Client: The target is a WGR domain-containing protein from Candidatus Accumulibacter, possibly just one domain of it.

Target sequence: MRVRWETSTRYYEVRLMRDLLQDWVLVVSRGGKTSRLGALRTLFVSSEEEGMKMIEALEKVRTRRGYVRVPV

Starting nanobody: QVQLQESGGGLVQPGGSLRLSCAASGSTISGYQMGWYRQAPGKQRELVAAINTGGGTYYADSVKGRFTISRDNAKNTVYLQMNSLKPEDTAVYYCTAFYSVTNRYYWGQGTQVTVSS

Predicted starting complex, target first:
């Protein structure tokens, strides 16, 4: 599952997936849309359901900060 | 569950203005991100403008400063004010609603905008 939010200048993207050890991870990629120097962070989550709840929380914060959801 | 109907498209000369409207029914739009996409013949559909539930806005670089999205939750309607229109703005414009709870996009049938001498 991949979710992306944007402002006019910035992006915030998350990917909920299994890693090579079959653990659930949430991979966060964020930065400026014209820069190739974005930040990448991997978070371990206990289940797909927990990962989905974290995505919901991220969406609430992104919405408050003026991001819009864009298709991926 | 939301249904969307666009209006306000038409033929306009370069430099002219149009105001698109999108009337929603079946649900209130207050919980939805609303947006406008466009698709010109032979091109991929592109996001033109969006407005989130908190009033935050997004514009494609090609329309910044010329287009303004707004929403009127009381009238269950979203608008796109298009100023300084150019021939490259010619496209079918689609109203969209995104509901984050279900992760679903809803689409109108589109309205044609033609910018031509």
């Amino acid at each position: 599952m991949r979710v992306r939010w944007e402002t006019s200048t910035r992006y915030y993207e998350v990917r909920l997936m299994r890693d090579l050890l079959q653990d659930w991870v949430l991979v966060v990629s964020r930065g400026g849309k014209t820069s190739r120097l974005g930040a990448l962070r991997t978070l371990f989550v206990s289940s797909e359901e927990e990962g989905m709840k974290m995505i919901e929380a991220l969406e609430k914060v992104r919405t408050r900060r003026g991001y819009v959801r864009v298709p991926v | 569950q939301v249904q969307l109907q666009e209006s306000g498209g038409g033929l306009v000369q370069p430099g002219g203005s149009l105001r698109l409207s999108c009337a929603a029914s079946g649900s209130t739009i207050s919980g939805y991100q609303m947006g406008w996409y466009r698709q010109a013949p032979g091109k991929q559909r592109e996001l033109v403008a969006a407005i989130n539930t908190g009033g935050g806005t997004y514009y494609a670089d090609s329309v910044k400063g010329r287009f303004t999205i707004s929403r009127d939750n009381a009238k269950n309607t979203v608008y796109l004010q298009m100023n300084s229109l150019k021939p490259e703005d010619t496209a079918v414009y689609y109203c969209t609603a995104f509901y984050s709870v279900t992760n679903r996009y809803y689409w109108g049938q589109g309205t044609q905008v033609t910018v031509s001498s």

Consultant: The structures and binding effects that follow may be plausible, but all are computed and none is measured.

Client: The first trial is S100T in the binder's CDR3, numbering sequentially along each chain. What happens?

Consultant: The replacement is predicted to be damaging. S100 rests against E59 in the target's helix, whereas the threonine variant has no reliable placement. Threonine keeps the hydroxyl, so that group alone seems insufficient here.

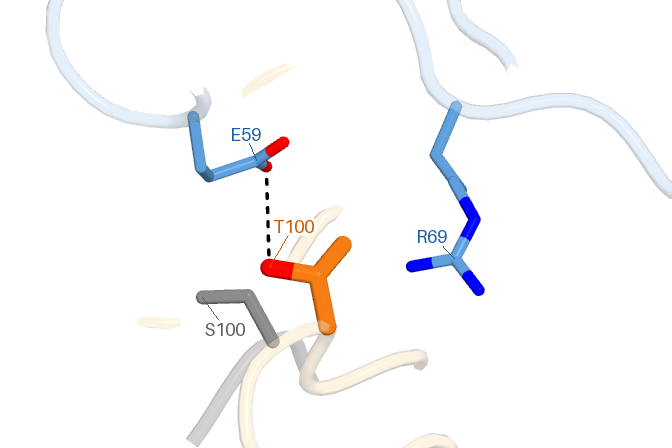
S100T near target E59 and R69, with the old side chain gray, the new one orange and target residues blue. The close-ups each come from a single predicted structure, whose polar contacts are dashed; the text follows the consensus of the predictions, so the two can differ.

Client: What about T53R in CDR2?

Consultant: It is predicted to be tolerated, with no real change. T53 only grazes target T63, while arginine lies against it and forms a salt bridge with E59. Exposed charge pairs often barely repay the cost of shedding water, which may apply here. The starting design remains the running best.

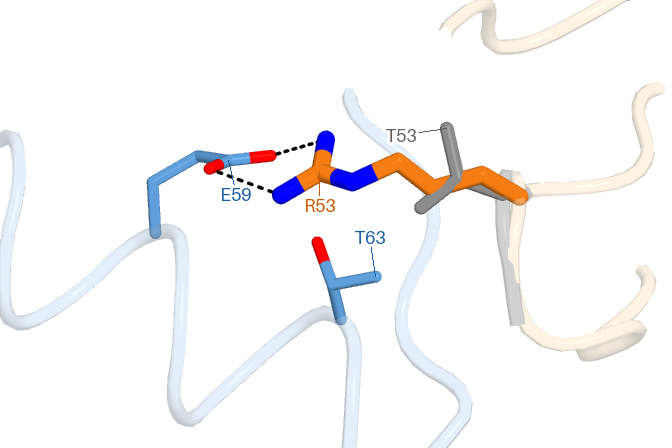
T53R with target E59 and T63.

Client: And S100G?

Consultant: This gives a poorer predicted binder. Glycine removes the side chain that meets target E59, and no dependable pose emerges. Its added flexibility might also loosen CDR3.

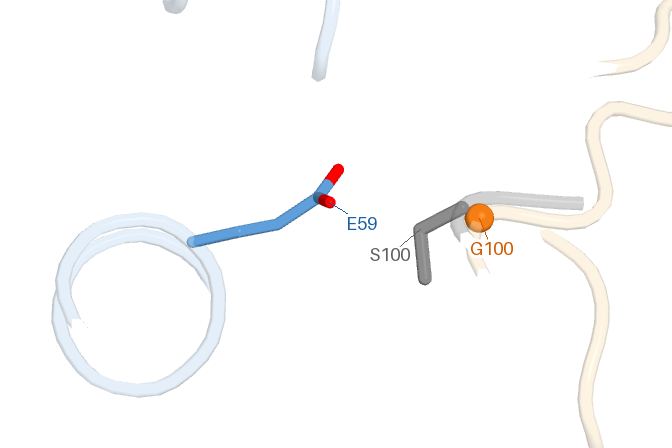
S100G beside target E59.

Client: How does G56N in CDR2 fare together with Y105G in CDR3?

Consultant: The pair is predicted to be advantageous and becomes the running best. G56 skims target G66 and V68, whereas N56 settles against G66. Y105 brushes target R69, and G105 makes no lasting contact.

The whole pose also shifts. The binder's framework L47 gains target P71, and its V101 gains target V3 and I55. Meanwhile binder Q33 and A50 lose their packing against V68, and N52 loses its hydrogen bond to the T63 backbone. The new hydrophobic contacts may outweigh those losses, but neither replacement can be credited alone.

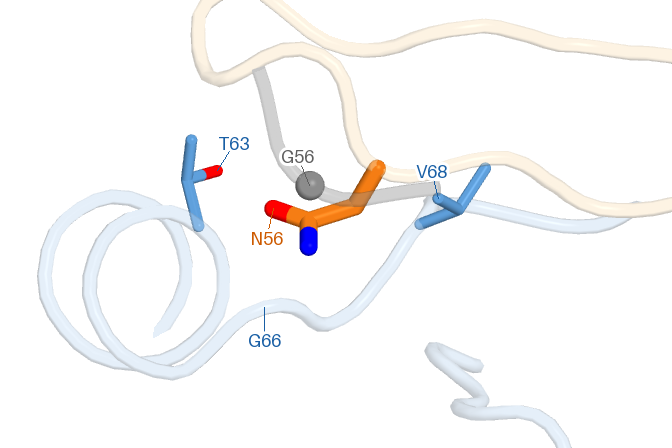
G56N with target T63, G66 and V68.

Client: With both carried forward, what does Y58K in CDR2 do?

Consultant: The predicted damage is severe. Y58 covers V68 and V70 in a target loop, and with lysine the complex cannot be placed with confidence. A flexible, charged chain is probably a poor substitute for a flat ring over these valines.

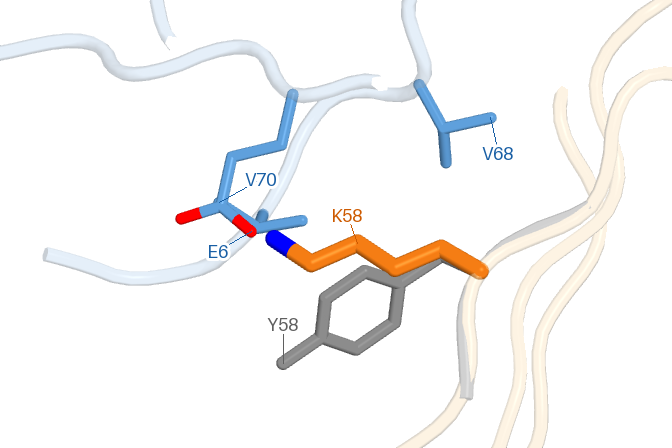
Y58K, overlaid on the earlier pose, with target E6, V68 and V70.

Client: Back in CDR3, how is S100V?

Consultant: It makes a much poorer predicted binder. In the running best, S100 has only glancing contact with target E56, E59 and R69, yet valine leaves the pose unresolved. Such light contacts explain little, so serine may matter for the loop's shape.

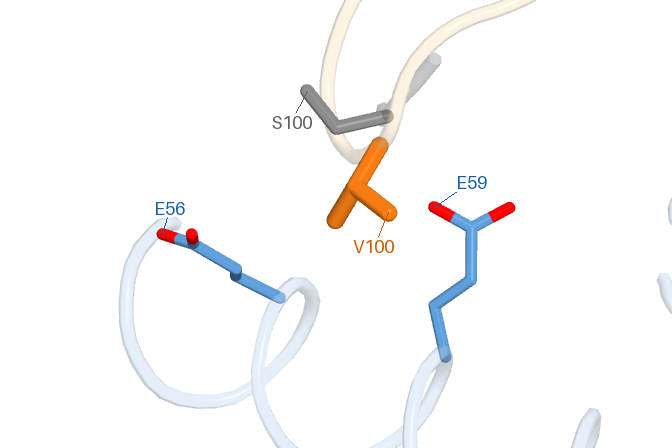
S100V near target E56 and E59.

Client: And V101I, next door?

Consultant: That is predicted to be highly damaging. V101 nestles among target M1 and V3 on a strand, I55, E56 and E59 on the helix, and R69 on the loop. Its backbone also hydrogen bonds to E59. Isoleucine adds just one carbon but yields no trustworthy pose, suggesting a site sensitive to shape.

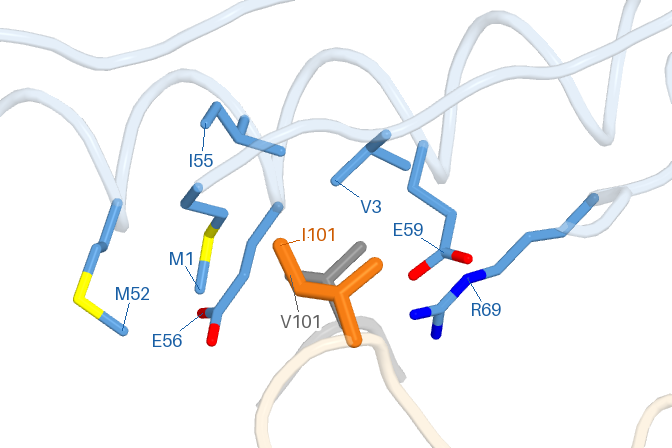
V101I among target M1, V3, I55, E56, E59 and R69.

Client: What if V101I comes with N52H in CDR2?

Consultant: The combination is a far poorer predicted binder. N52 hydrogen bonds to the backbone of target Y67 and leans on V68. With both it and V101 replaced, no binding arrangement is convincing. V101I does comparable harm alone, so histidine's own effect is unclear.

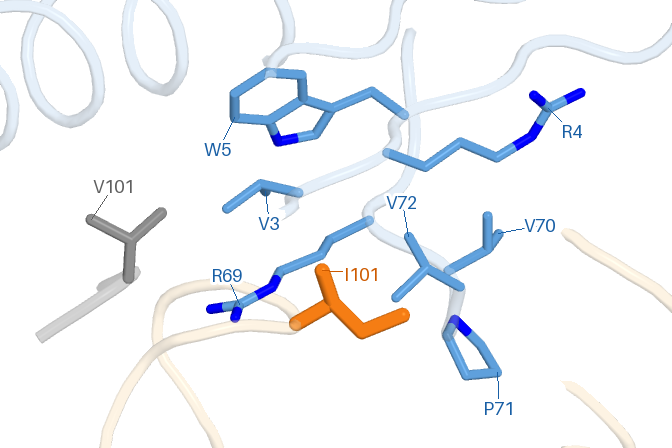
V101I, overlaid on the earlier pose, with target residues including V3, W5, R69 and V70.

Client: And V101I with N56I?

Consultant: Heavy damage is predicted here too. The variant gives up the asparagine against target G66 and the valine between strand and helix, and its position is uncertain. N56I does not rescue V101I, but cannot be judged separately.

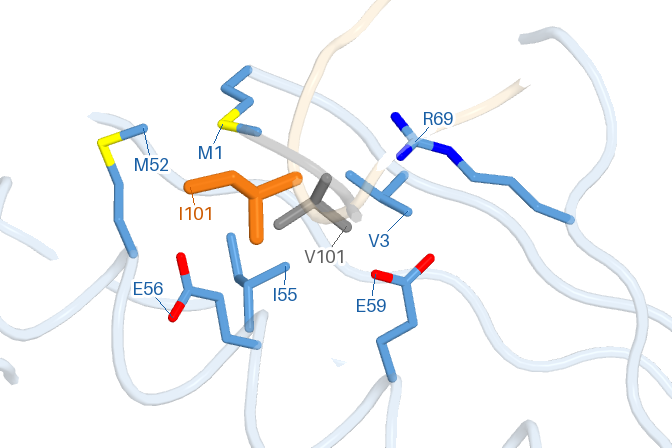
V101I with target M1, V3, M52, I55, E56, E59 and R69.

Client: What does N56T do by itself?

Consultant: It is predicted to be strongly damaging. N56 sits against target G66, while threonine produces no credible complex. Asparagine and the original glycine both accommodate turn geometries that beta-branched residues resist, so the cause could be the shape of CDR2.

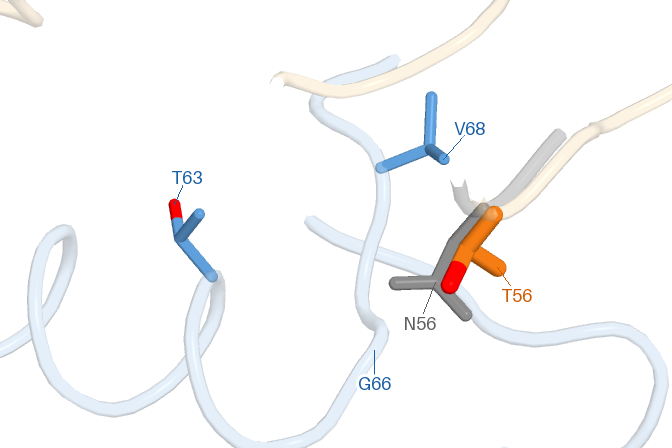
N56T near target T63, G66 and V68.

Client: How about N52V?

Consultant: The result is a much poorer predicted binder, with no settled pose. Valine could in principle touch target V68, but its side chain cannot hydrogen bond to the Y67 backbone as asparagine's can. That polar link probably helps align CDR2 with the target loop.

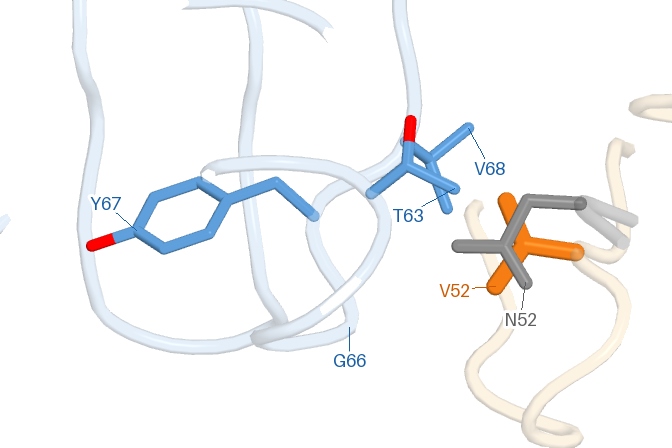
N52V with target T63, G66, Y67 and V68.

Client: What is the outcome for Y58W?

Consultant: It is predicted to be highly advantageous, and this variant becomes the running best. Tryptophan keeps tyrosine's contacts with target V68 and V70 and adds a hydrogen bond to E6 on a strand. Indole seems well suited, offering a broad face for the valines and an NH for the carboxylate.

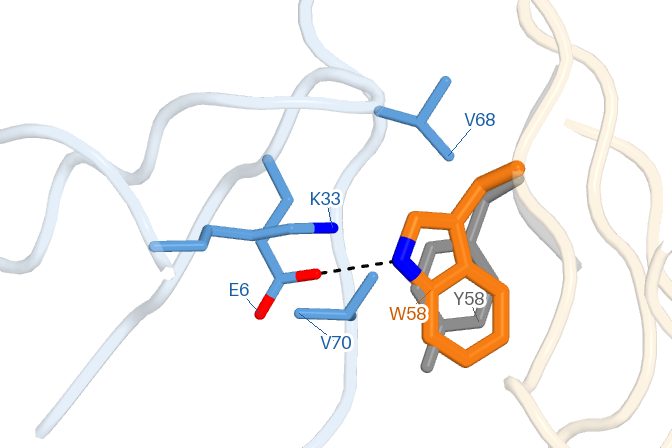
Y58W with target E6, K33, V68 and V70.

Client: With W58 in place, how does V101F fare?

Consultant: It is a poorer predicted binder. Phenylalanine retains the backbone hydrogen bond to target E59 and most of valine's neighbours, reaching M52 but losing R69. The adjacent binder residue, T102, also loses its hydrogen bond and packing with target E56. The ring apparently fits at its neighbour's expense. Since it keeps a defined pose and the smaller isoleucine does not, size alone cannot explain this site.

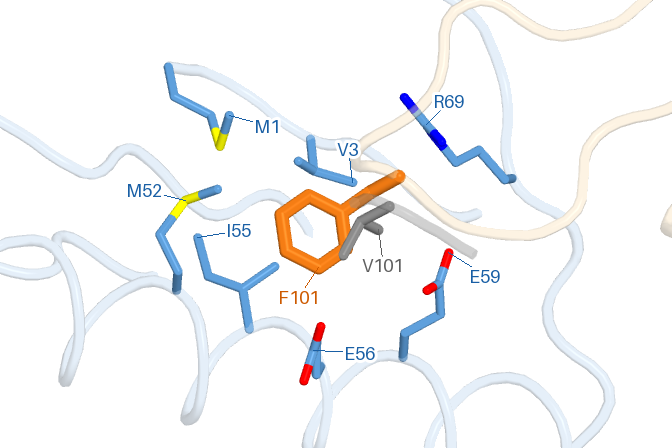
V101F among target M1, V3, M52, I55, E56, E59 and R69.

Client: What about A50W in CDR2 with V101K?

Consultant: Together they are predicted to be very damaging. A50 lies just within reach of target V68, V101 occupies its partly hydrophobic niche, and the variant has no reliable placement. Lysine might suit nearby E56 and E59, but would bring charge toward V3 and I55. This trial cannot apportion the blame.

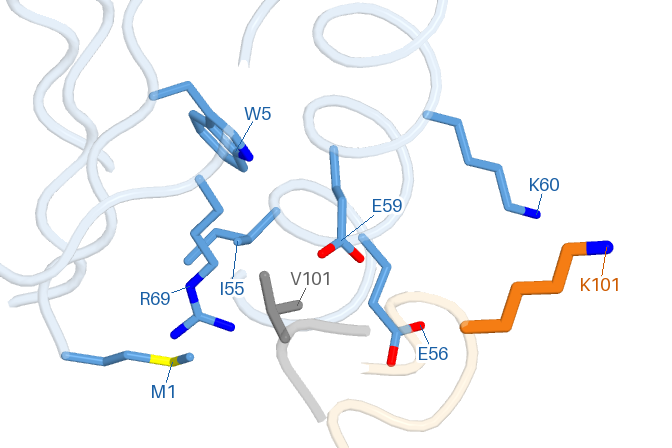
V101K, overlaid on the earlier pose, with target residues including M1, I55, E56, E59 and R69.

Client: And N56Y with W58R?

Consultant: That makes a far poorer predicted binder, whose pose is undetermined. Tyrosine replaces the compact residue beside target G66, and arginine replaces the ring over V68 and V70. Arginine could conceivably pair with E6, but losing the aromatic face may cost more, as with Y58K. Either replacement could be responsible.

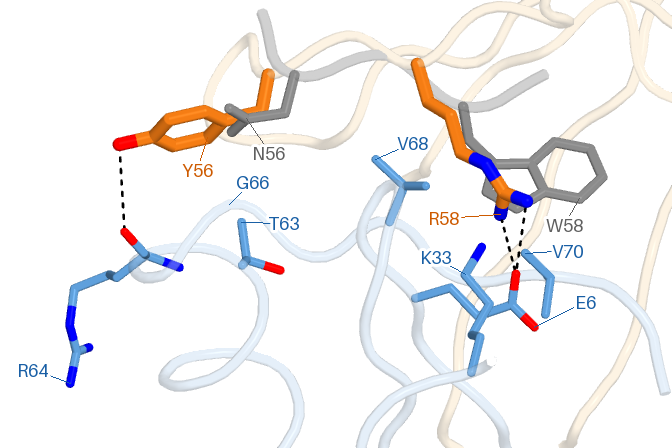
W58R and N56Y with target residues including E6, G66, V68 and V70.

Client: How do A50L and N52L do together?

Consultant: Their predicted effect is severely damaging, and no convincing complex forms. Both original residues lie by target V68, which might seem to invite leucines. However, N52L removes the amide that bonds to the Y67 backbone, and A50L may crowd the interface. Their effects are not separated.

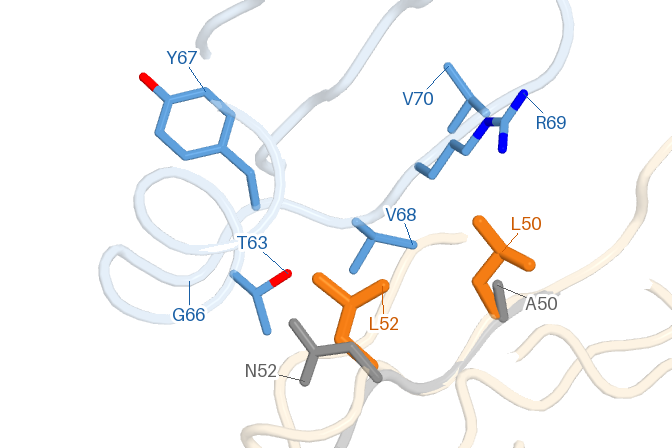
N52L and A50L, overlaid on the earlier pose, with target residues including Y67, V68 and R69.

Client: What does S100A give?

Consultant: It gives a poorer predicted binder. Serine only brushes target E59 and R69, whereas A100 hydrogen bonds to R69 through its backbone, and binder N52 gains contact with target T63. These added contacts do not explain the decline. Serine's combination of small size and a hydroxyl may support CDR3 itself.

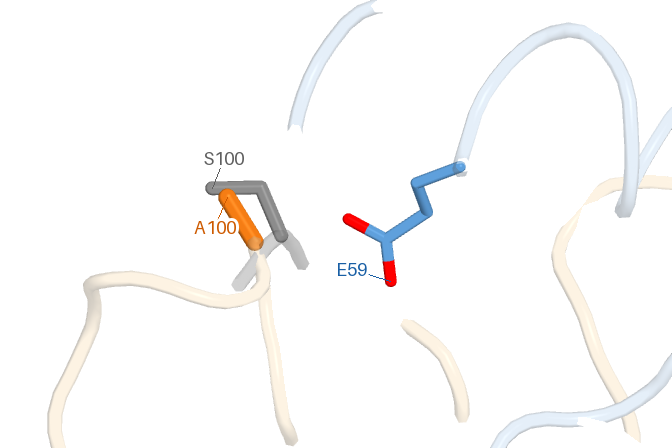
S100A beside target E59.

Client: And A50W alone?

Consultant: It is predicted to be very damaging. Alanine scarcely reaches target V68, yet tryptophan leaves no dependable pose, so the space is probably too tight for a large ring. This replacement could by itself account for the result with V101K.

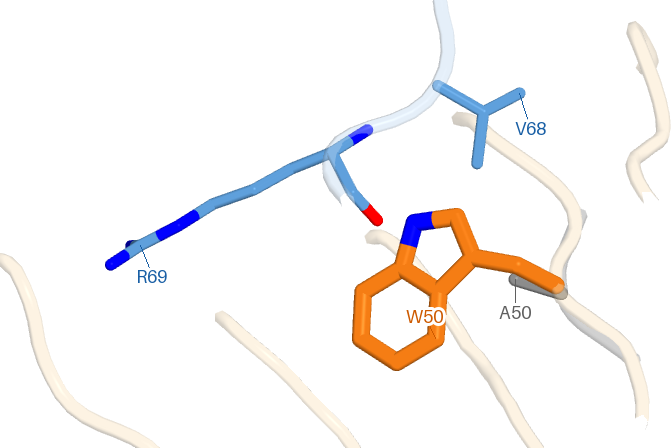
A50W, overlaid on the earlier pose, with target V68 and R69.

Client: Which design is best overall?

Consultant: The one carrying G56N, Y58W and Y105G. It is a far better predicted binder than the start, although its interface is modelled with only moderate confidence.

Final sequence: QVQLQESGGGLVQPGGSLRLSCAASGSTISGYQMGWYRQAPGKQRELVAAINTGGNTWYADSVKGRFTISRDNAKNTVYLQMNSLKPEDTAVYYCTAFYSVTNRGYWGQGTQVTVSS

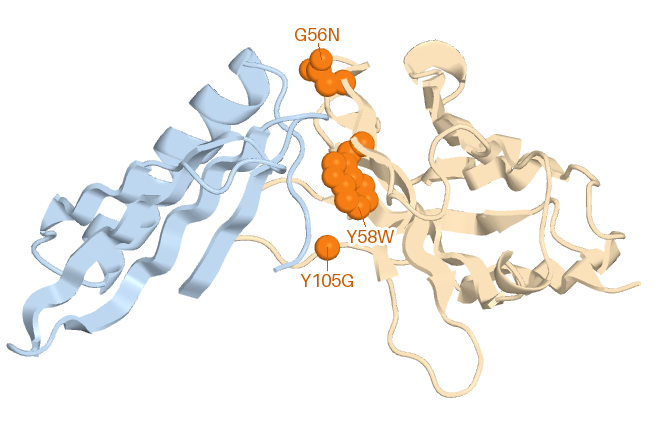
The final complex, with the target pale blue, the binder pale orange and the side chains of G56N, Y58W and Y105G as orange spheres.

Client: What does this target want from a binder?

Consultant: The predictions favor a binder that follows the target loop from G66 to P71 while reaching between the neighbouring strand and helix. Along the loop, they favor tryptophan at binder position 58, covering V68 and V70 and hydrogen bonding to E6. They also favor asparagine at 52 for the Y67 backbone and at 56 beside G66, though N56's gain comes only in company with G105. Binder Q33 and F98 hold R69, and L47 meets V70 and P71, but those positions are untested.

In CDR3, the predictions favor valine at 101 against target M1, V3 and I55, with its backbone bonded to E59 and binder T102 engaging E56. Serine at 100 outperforms every alternative tried, and a small alanine suits position 50.

They disfavor bulk at 50, valine at 52, threonine at 56, a long positive side chain at 58, and isoleucine or phenylalanine at 101. Binder K64 remains near the like-charged target K33, a possible repulsion that no trial addresses. Extra contacts, as with T53R and S100A, do not by themselves make a better predicted binder.